# Reading a Helical Interface, One Side Chain at a Time

The most distinctive feature of this site is a phenylalanine on a target helix, with a histidine about one turn away on either side. It offers a binder a greasy aromatic surface edged with polar groups. The target is a DUF892 family protein from *Flavobacterium* sp., and the binder is a 94-residue minibinder.

Target sequence: MIIKNHIIENINRDKSDNDCSFFIEELLSIYNSEKKLNLSLPVMILNAKTPKIANGLIKHLKFTQEHLLRLETLFSSLNEPIKN

Starting binder sequence: PTILSRQKDILAKVPNAKNDDEISAILDEVEEVVLDWLEENGLEDEIDAIKKAIDEQREFVKEQASVIKEIESEDERKYLFKNLKLQTASAILV

Co-folded model of the target and the binder:
Amino acid sequence: MIIKNHIIENINRDKSDNDCSFFIEELLSIYNSEKKLNLSLPVMILNAKTPKIANGLIKHLKFTQEHLLRLETLFSSLNEPIKN
Amino acid sequence: PTILSRQKDILAKVPNAKNDDEISAILDEVEEVVLDWLEENGLEDEIDAIKKAIDEQREFVKEQASVIKEIESEDERKYLFKNLKLQTASAILV
């Protein structure tokens, strides 16, 4: 969210340069990785050996889920299909 | 250089970060770029919110790195640190 407005503003100016394409591709790659992490973290939490590890991974899972929502919102605002 | 070009150069450093201190340094670079852009565009009202968001990401990274160090499996530590870097890159962009 920190930098999202700057990227959206530049993409929405109908700029088809390499920088805009680069950021979209990076965000899609990150999105796919976070989708996998969202599936992996619950198993790692169940196998955590200490409460510190379990609680830390739970925080990581919440962060991941919130981040996925922000990415999905961003992709919708770009008016480009990611997957649909 | 444009803000997107500066952000792209900083983002390229993320995969090479070896620890949470290096990730924090990348966040410091991003903060400088964004704050300069906000001042240049008369958006000073947003400076405090940006500083707070970057501070929150920095503390999250530090906290998660501490948790990762406690994990016995090297493969799991590498996996989680790689994803911490990817999530930081996404936070820079999103």

The phenylalanine is Phe63 of the target, flanked by His60 and His67. Nearby, the target also presents greasy residues (Phe23, Leu27, Ile30, Leu37, Met44), bases (Lys52, Lys59) and acids (Glu26, Glu34). Binder helices 3 and 4 cover much of this surface, while helix 1 lies near Phe23.

The structures are computed models, and each effect on binding is likewise a calculation, based on how a structure prediction model judged the interface; nothing here was measured. Each variant is compared with the working design, which at first is the starting binder.

## 1. E46L

The edit replaces a charged side chain on binder helix 3 with a greasy one. Glu46 has no steady contact with the target.

Upon E46L, the complex with the target is predicted to form less readily, so the working design stays as it was. Leu46 finds no steady partner either, and the one new contact, binder Leu86 against target Ile30, looks favorable. The contacts do not explain the decline.

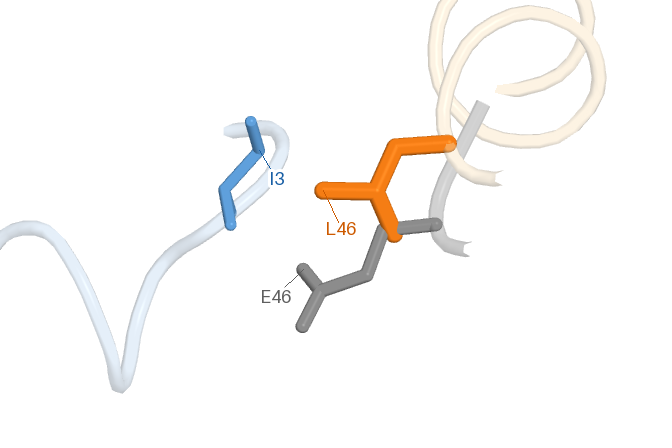
E46L in close-up, with the old side chain in gray, the new one in orange and target residue Ile3 in blue. These views use one predicted model apiece and draw its polar contacts as dashes; only those that persist from model to model count as bonds in the text.

## 2. L4A

Leu4, on binder helix 1, lies against the target's Asn10 and Phe23. The edit trims it to a methyl group.

The interaction made by the L4A variant keeps, by prediction, the strength of the working design, which is retained. Ala4 still reaches Phe23 but loses Asn10. Perhaps the bulk of the leucine contributes little here.

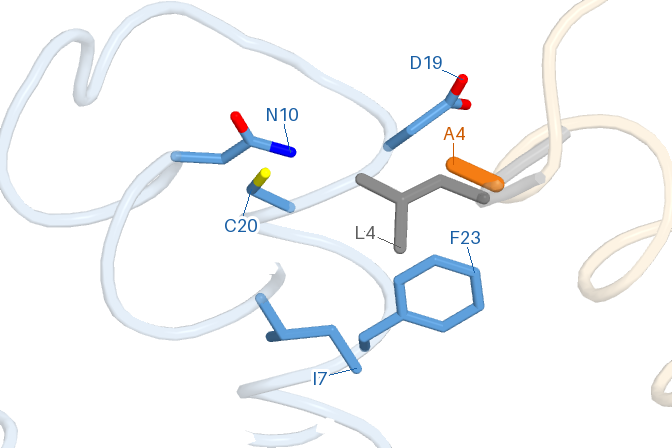
L4A, drawn with target residues Ile7, Asn10, Asp19, Cys20 and Phe23.

## 3. N83Y

Asn83 sits on binder helix 4 against target Leu37. The edit puts a large aromatic ring with a hydroxyl in its place.

Predicted affinity for N83Y shows no departure from the working design, which carries on unchanged. Tyr83 keeps Leu37, adds contact with Ser33 and hydrogen-bonds to that residue's backbone. Elsewhere, binder Val34 loses target Ile3. The added contacts bring no predicted benefit, a reminder that more contacts need not mean tighter binding.

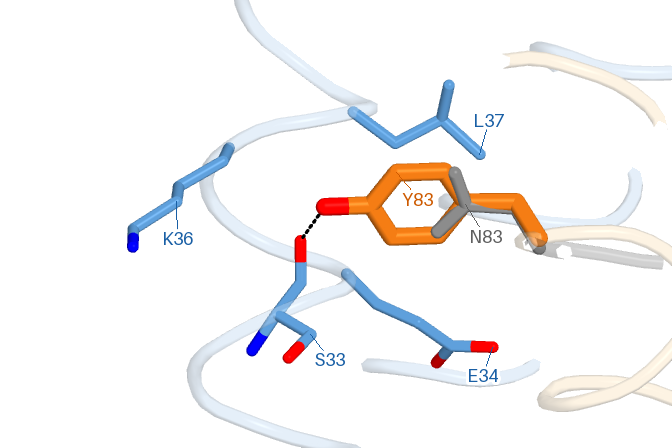
N83Y, drawn with target residues Ser33, Glu34, Lys36 and Leu37.

## 4. E63A

Glu63, on binder helix 3, forms a salt bridge with target Lys59. Alanine removes both the charge and the reach.

Computed scoring of E63A against the target places it level with the working design, which is kept. Ala63 has no steady target contact, so the salt bridge is gone without a predicted penalty. In this setting, the charge pair seems to add little, though small changes in helix 1 contacts accompany its loss.

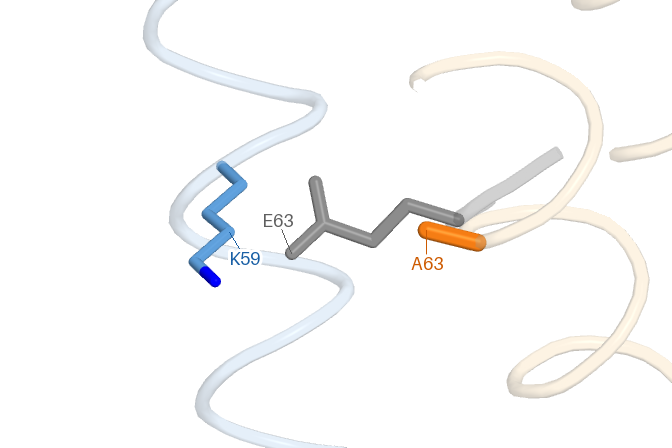
E63A, drawn with target residue Lys59.

## 5. Q64E

Gln64, on binder helix 3, makes two hydrogen bonds, one to His60 and one to the backbone of Gly56, and also lies against His60. The edit keeps the size almost constant but swaps a neutral amide for a negative charge.

Upon Q64E, the complex is predicted to form less readily, and the working design stands. Glu64 touches only Gly56, and both hydrogen bonds are lost. Binder Gln87 also loses its hydrogen bond to His60. The likely reason is this loss of polar pairing around the histidine.

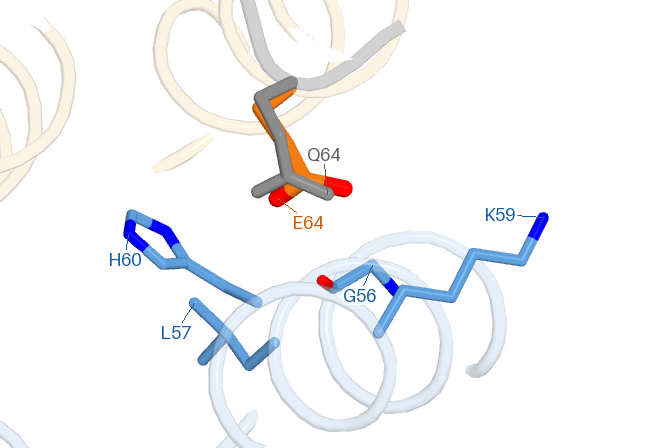
Q64E, drawn with target residues Gly56, Leu57, Lys59 and His60.

## 6. A53S

Ala53 is on binder helix 3 and has no steady target contact. Serine adds a single hydroxyl.

The interaction made by the A53S variant is expected to hold the same strength as the working design, which remains in place. Ser53 makes only a glancing contact with target Met1. A small change with so little to touch would plausibly matter little.

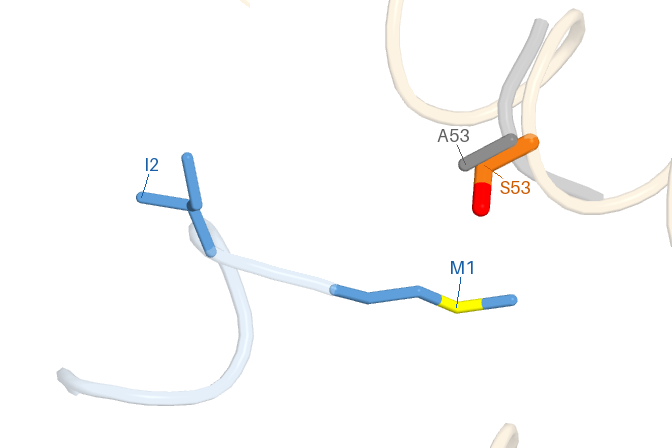
A53S, drawn with target residues Met1 and Ile2.

## 7. L4M

This edit returns to Leu4 on helix 1, still against target Asn10 and Phe23, and substitutes a longer, more flexible greasy side chain.

The affinity predicted for L4M does not depart from that of the working design, which is not replaced. Met4 keeps both old contacts and adds Asp19 and Cys20. With alanine also level here, the position appears tolerant of side-chain size.

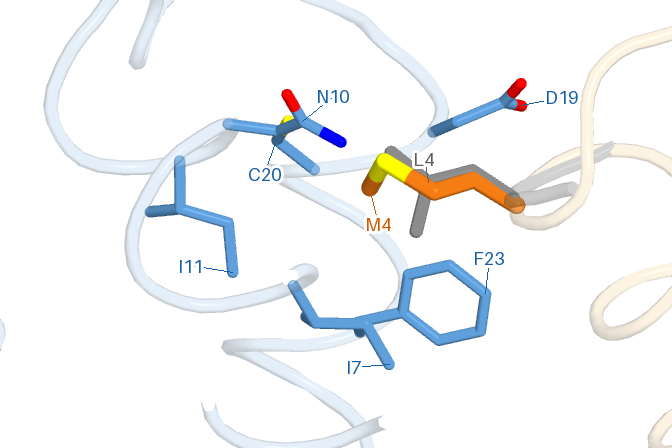
L4M, drawn with target residues Ile7, Asn10, Ile11, Asp19, Cys20 and Phe23.

## 8. F60W

Phe60, on binder helix 3, lies against target Lys59, His60 and Phe63. Tryptophan is a larger aromatic.

Scoring places F60W level with the working design in predicted binding, so the phenylalanine stays. Trp60 keeps His60 and Phe63 but drops Lys59. One aromatic replaces another against the same two rings, which may be why little changes.

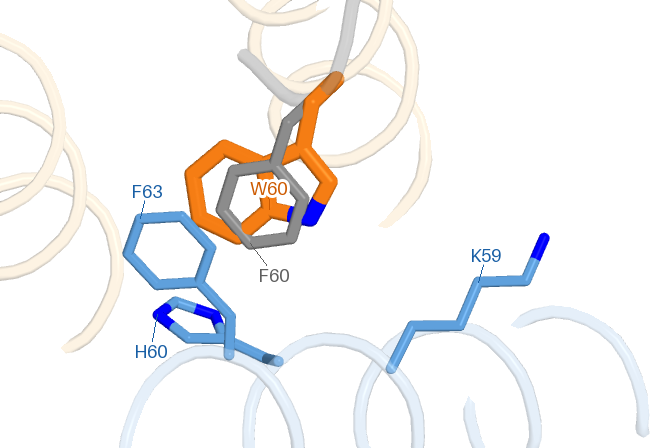
F60W, drawn with target residues Lys59, His60 and Phe63.

## 9. E76L

Glu76, on binder helix 4, rests against target Met44. Leucine offers that methionine a greasy partner instead of a charged one.

Upon E76L, the complex is predicted to form as readily as before, and the working design is unchanged. Leu76 still meets Met44. Elsewhere the trades run both ways: binder Trp37 gains a hydrogen bond to His6, while Leu93 loses Phe23 and Leu27. The better greasy match seems to bring no net gain.

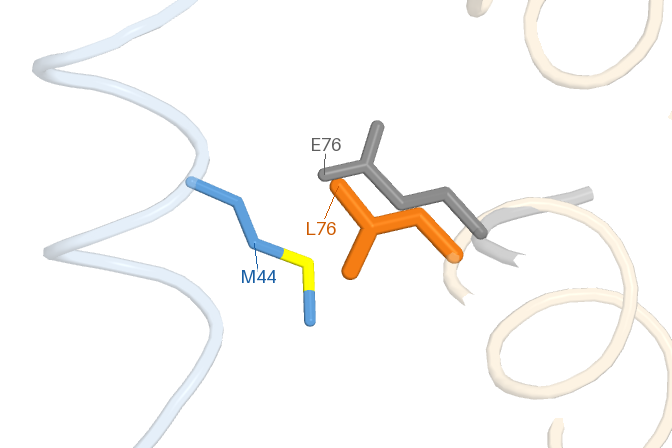
E76L, drawn with target residue Met44.

## 10. E70D

Glu70, near the end of binder helix 3, forms a salt bridge with target Lys52 and lies against Lys52 and Ile53. Aspartate carries the same charge on a shorter side chain.

The interaction made by the E70D variant is predicted to gain strength over the working design, and the edit is carried forward. Asp70 makes the same contacts as Glu70, salt bridge included, so they do not explain the gain. Elsewhere, binder Ala91 now meets Phe63, while Leu93 gives up Phe23 and Leu27. Gln87 gains a hydrogen bond to Glu34, but that bond also appeared in variants that were merely level.

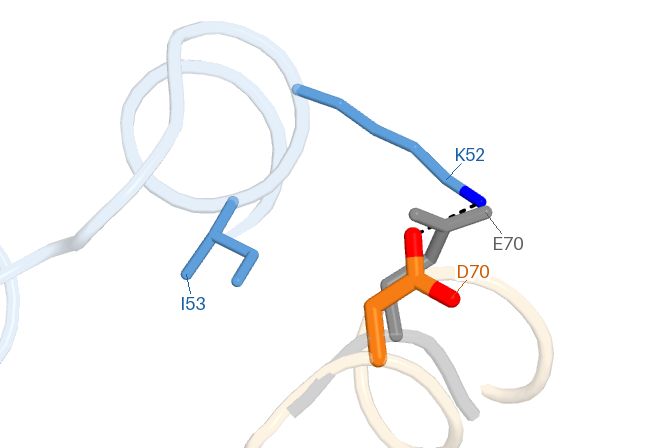
E70D, drawn with target residues Lys52 and Ile53.

## 11. S90A

In the new working design, Ser90 on binder helix 4 hydrogen-bonds to target His67. Alanine is similar in size but lacks the hydroxyl.

The predicted affinity of S90A declines from that of the working design, which keeps its serine. Ala90 only grazes Ile30 and His67. Binder Gln87 also loses its hydrogen bond to Glu34 and its contact with Phe63. The missing hydroxyl, and with it the bond to the histidine, is a likely part of the cause.

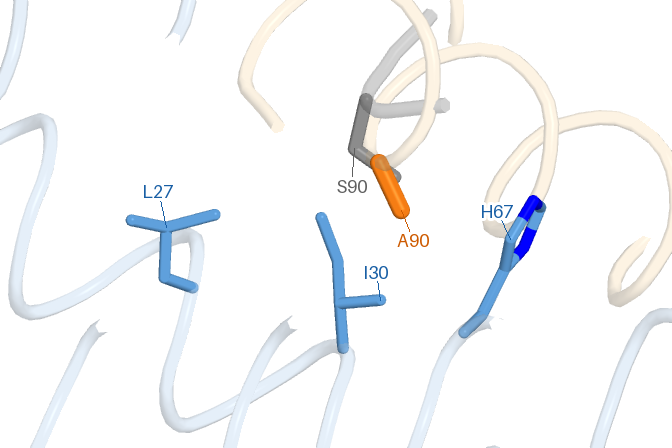
S90A, drawn with target residues Leu27, Ile30 and His67.

## 12. A91S

Ala91, on binder helix 4, lies against Phe63, and its backbone hydrogen-bonds to target Arg70. The edit adds a hydroxyl.

In computed scoring against the target, A91S comes out level with the working design, which is retained. Ser91 keeps Phe63, though the backbone bond to Arg70 is no longer seen. Both side chains are small, which may be why the exchange is tolerated.

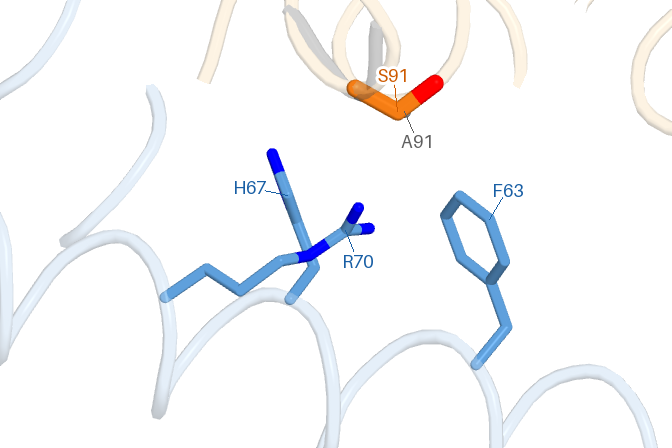
A91S, drawn with target residues Phe63, His67 and Arg70.

## 13. E63Q

Glu63 on helix 3 again pairs with target Lys59, by salt bridge and by contact. Glutamine keeps nearly the same shape without the charge.

Upon E63Q, the complex is predicted to form less readily, and Glu63 is kept. Gln63 has only slight contact with Gly56 and Lys59. The lost salt bridge cannot be the whole explanation, since alanine lost it at no predicted cost in the earlier working design. Here, Gln87 also loses Glu34, and Ala91 loses Phe63.

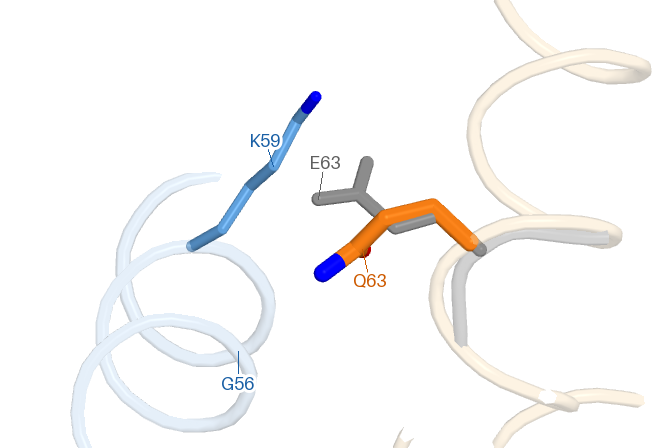
E63Q, drawn with target residues Gly56 and Lys59.

## 14. L86K

Leu86, on binder helix 4, lies against target Ile30. Lysine exchanges a compact greasy side chain for a long one ending in a positive charge.

The interaction made by the L86K variant is predicted to be stronger than that of the working design, and the edit is carried forward alongside E70D. Lys86 keeps Ile30 and adds a hydrogen bond to Ser33. Its greasy stem and polar tip plausibly suit this mixed patch. The start of the binder also resettles: Thr2 gains Phe22 and Glu26, and Ile3 gains Phe23, while Lys8 loses its salt bridge with Asp19.

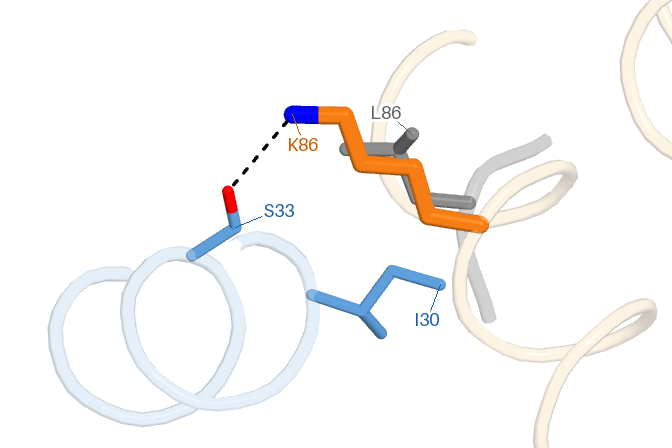
L86K, drawn with target residues Ile30 and Ser33.

## 15. E46K

In the updated working design, Glu46 on helix 3 does have a partner: it touches and hydrogen-bonds to target His6. Lysine reverses the charge.

Predicted affinity for E46K matches that of the working design, which stays as it is. Lys46 leaves His6 and lies against Ile2, while binder Asn41 now meets His6. These exchanges may roughly cancel.

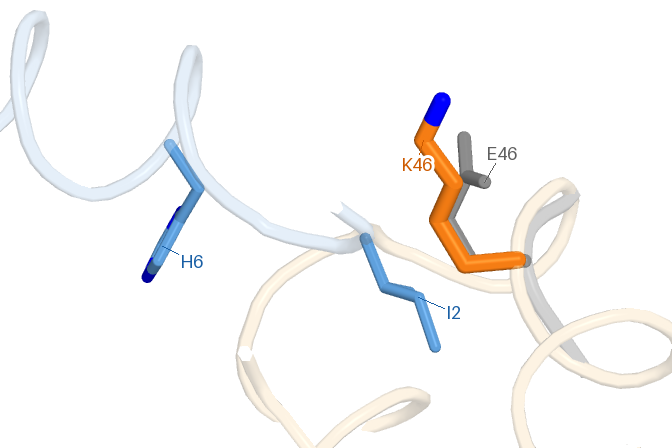
E46K, drawn with target residues Ile2 and His6.

## 16. Q87F

Gln87, on binder helix 4, hydrogen-bonds to target Glu34, His60 and Thr64, and lies against Glu34 and Phe63. Phenylalanine offers an aromatic ring but no polar group.

Scoring of Q87F places it far below the working design in predicted binding, and Gln87 remains. Phe87 lies against Phe63 and His67, but all three hydrogen bonds disappear and the modelled pose shifts. The likely reason is that a greasy ring cannot serve the polar groups surrounding Phe63.

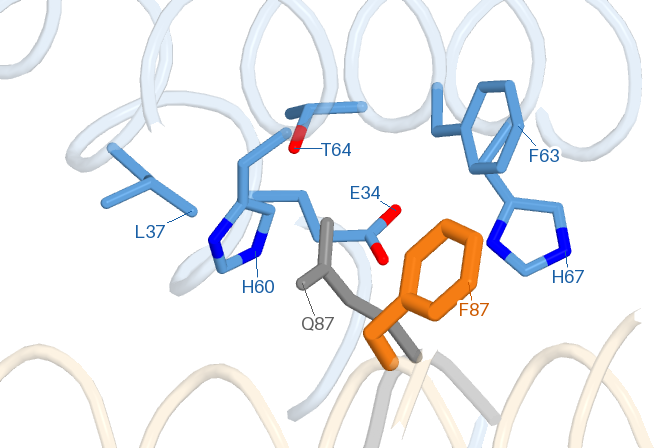
Q87F, drawn with target residues Glu34, Leu37, His60, Phe63, Thr64 and His67.

## 17. L93M

Leu93, near the end of binder helix 4, lies against target Phe23. Methionine is a more flexible greasy alternative.

Upon L93M, the complex is predicted to form as readily as the working design, which is not changed. Met93 leaves Phe23 and barely meets Ile3, while binder Ser90 and Val94 gain contact with His67. Those gains may offset the loss.

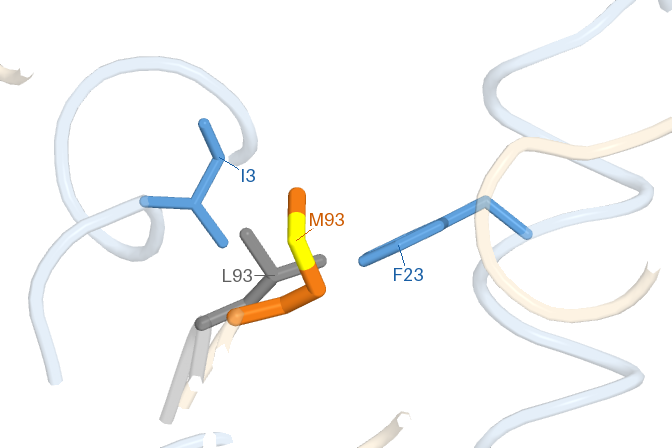
L93M, drawn with target residues Ile3 and Phe23.

## 18. A49V

Ala49, on binder helix 3, has no steady target contact. Valine adds a little greasy bulk.

The interaction made by the A49V variant keeps the predicted strength of the working design, and alanine stays. Val49 now touches target Ile3, but this small greasy contact seems to add little.

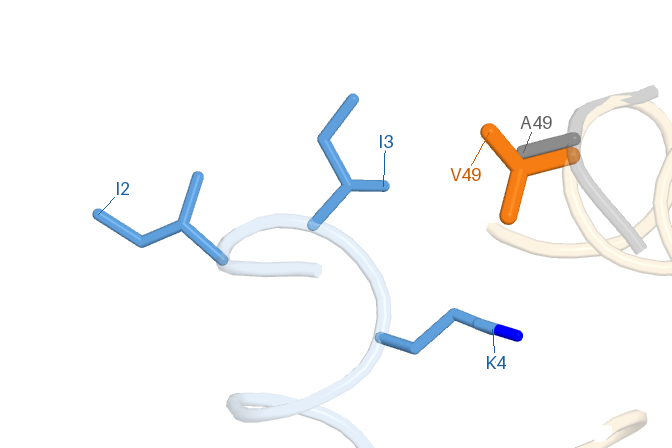
A49V, drawn with target residues Ile2, Ile3 and Lys4.

## The final design

The best design overall is the starting binder with E70D + L86K, and its predicted binding is far better than that of the start.

Final binder sequence: PTILSRQKDILAKVPNAKNDDEISAILDEVEEVVLDWLEENGLEDEIDAIKKAIDEQREFVKEQASVIKDIESEDERKYLFKNLKKQTASAILV

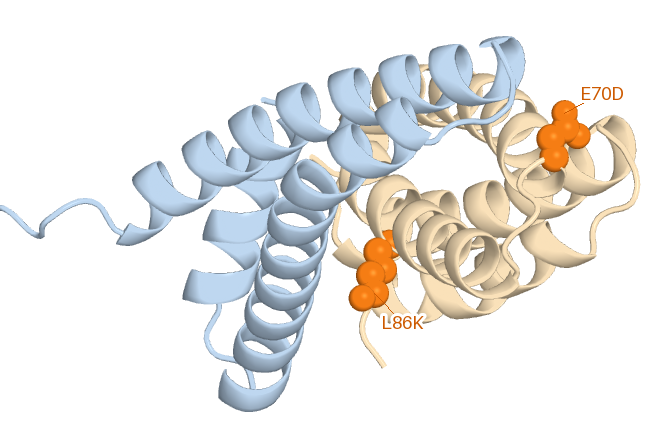
The whole final complex, with the target in pale blue, the binder in pale orange, and the side chains that differ from the start as orange spheres.

## What this target wants from a binder

The predictions favor a binder that surrounds Phe63 with polar partners as well as greasy contact. Binder position 87 shows this most strongly: glutamine reaches Glu34, His60 and Thr64, and phenylalanine there is heavily penalized. Position 64 favors neutral glutamine over glutamate beside His60, and position 90 favors serine over alanine beside His67.

At the edges, position 86 favors lysine, which spans Ile30 and Ser33, over leucine. Position 70 favors a short acid facing Lys52, although the contacts do not show why aspartate surpasses glutamate. At position 63, glutamate is the safer choice near Lys59, but the evidence is mixed: alanine was level and glutamine worse, in different working designs.

Greasy and aromatic contacts complete the interface, and many tolerate change. Position 60 accepts either aromatic tested, position 4 accepts leucine, alanine or methionine, and position 93 accepts leucine or methionine. Tyr79, Leu80 and Val67 also make contact with the target, but they were never varied, so their importance remains open.

What to avoid is replacing a polar side chain that already has partners with one that cannot pair, or adding grease where nothing receives it: leucine at position 46 was predicted to be worse, while lysine was level. New contacts alone are a weak guide, since several variants gained them without any predicted improvement.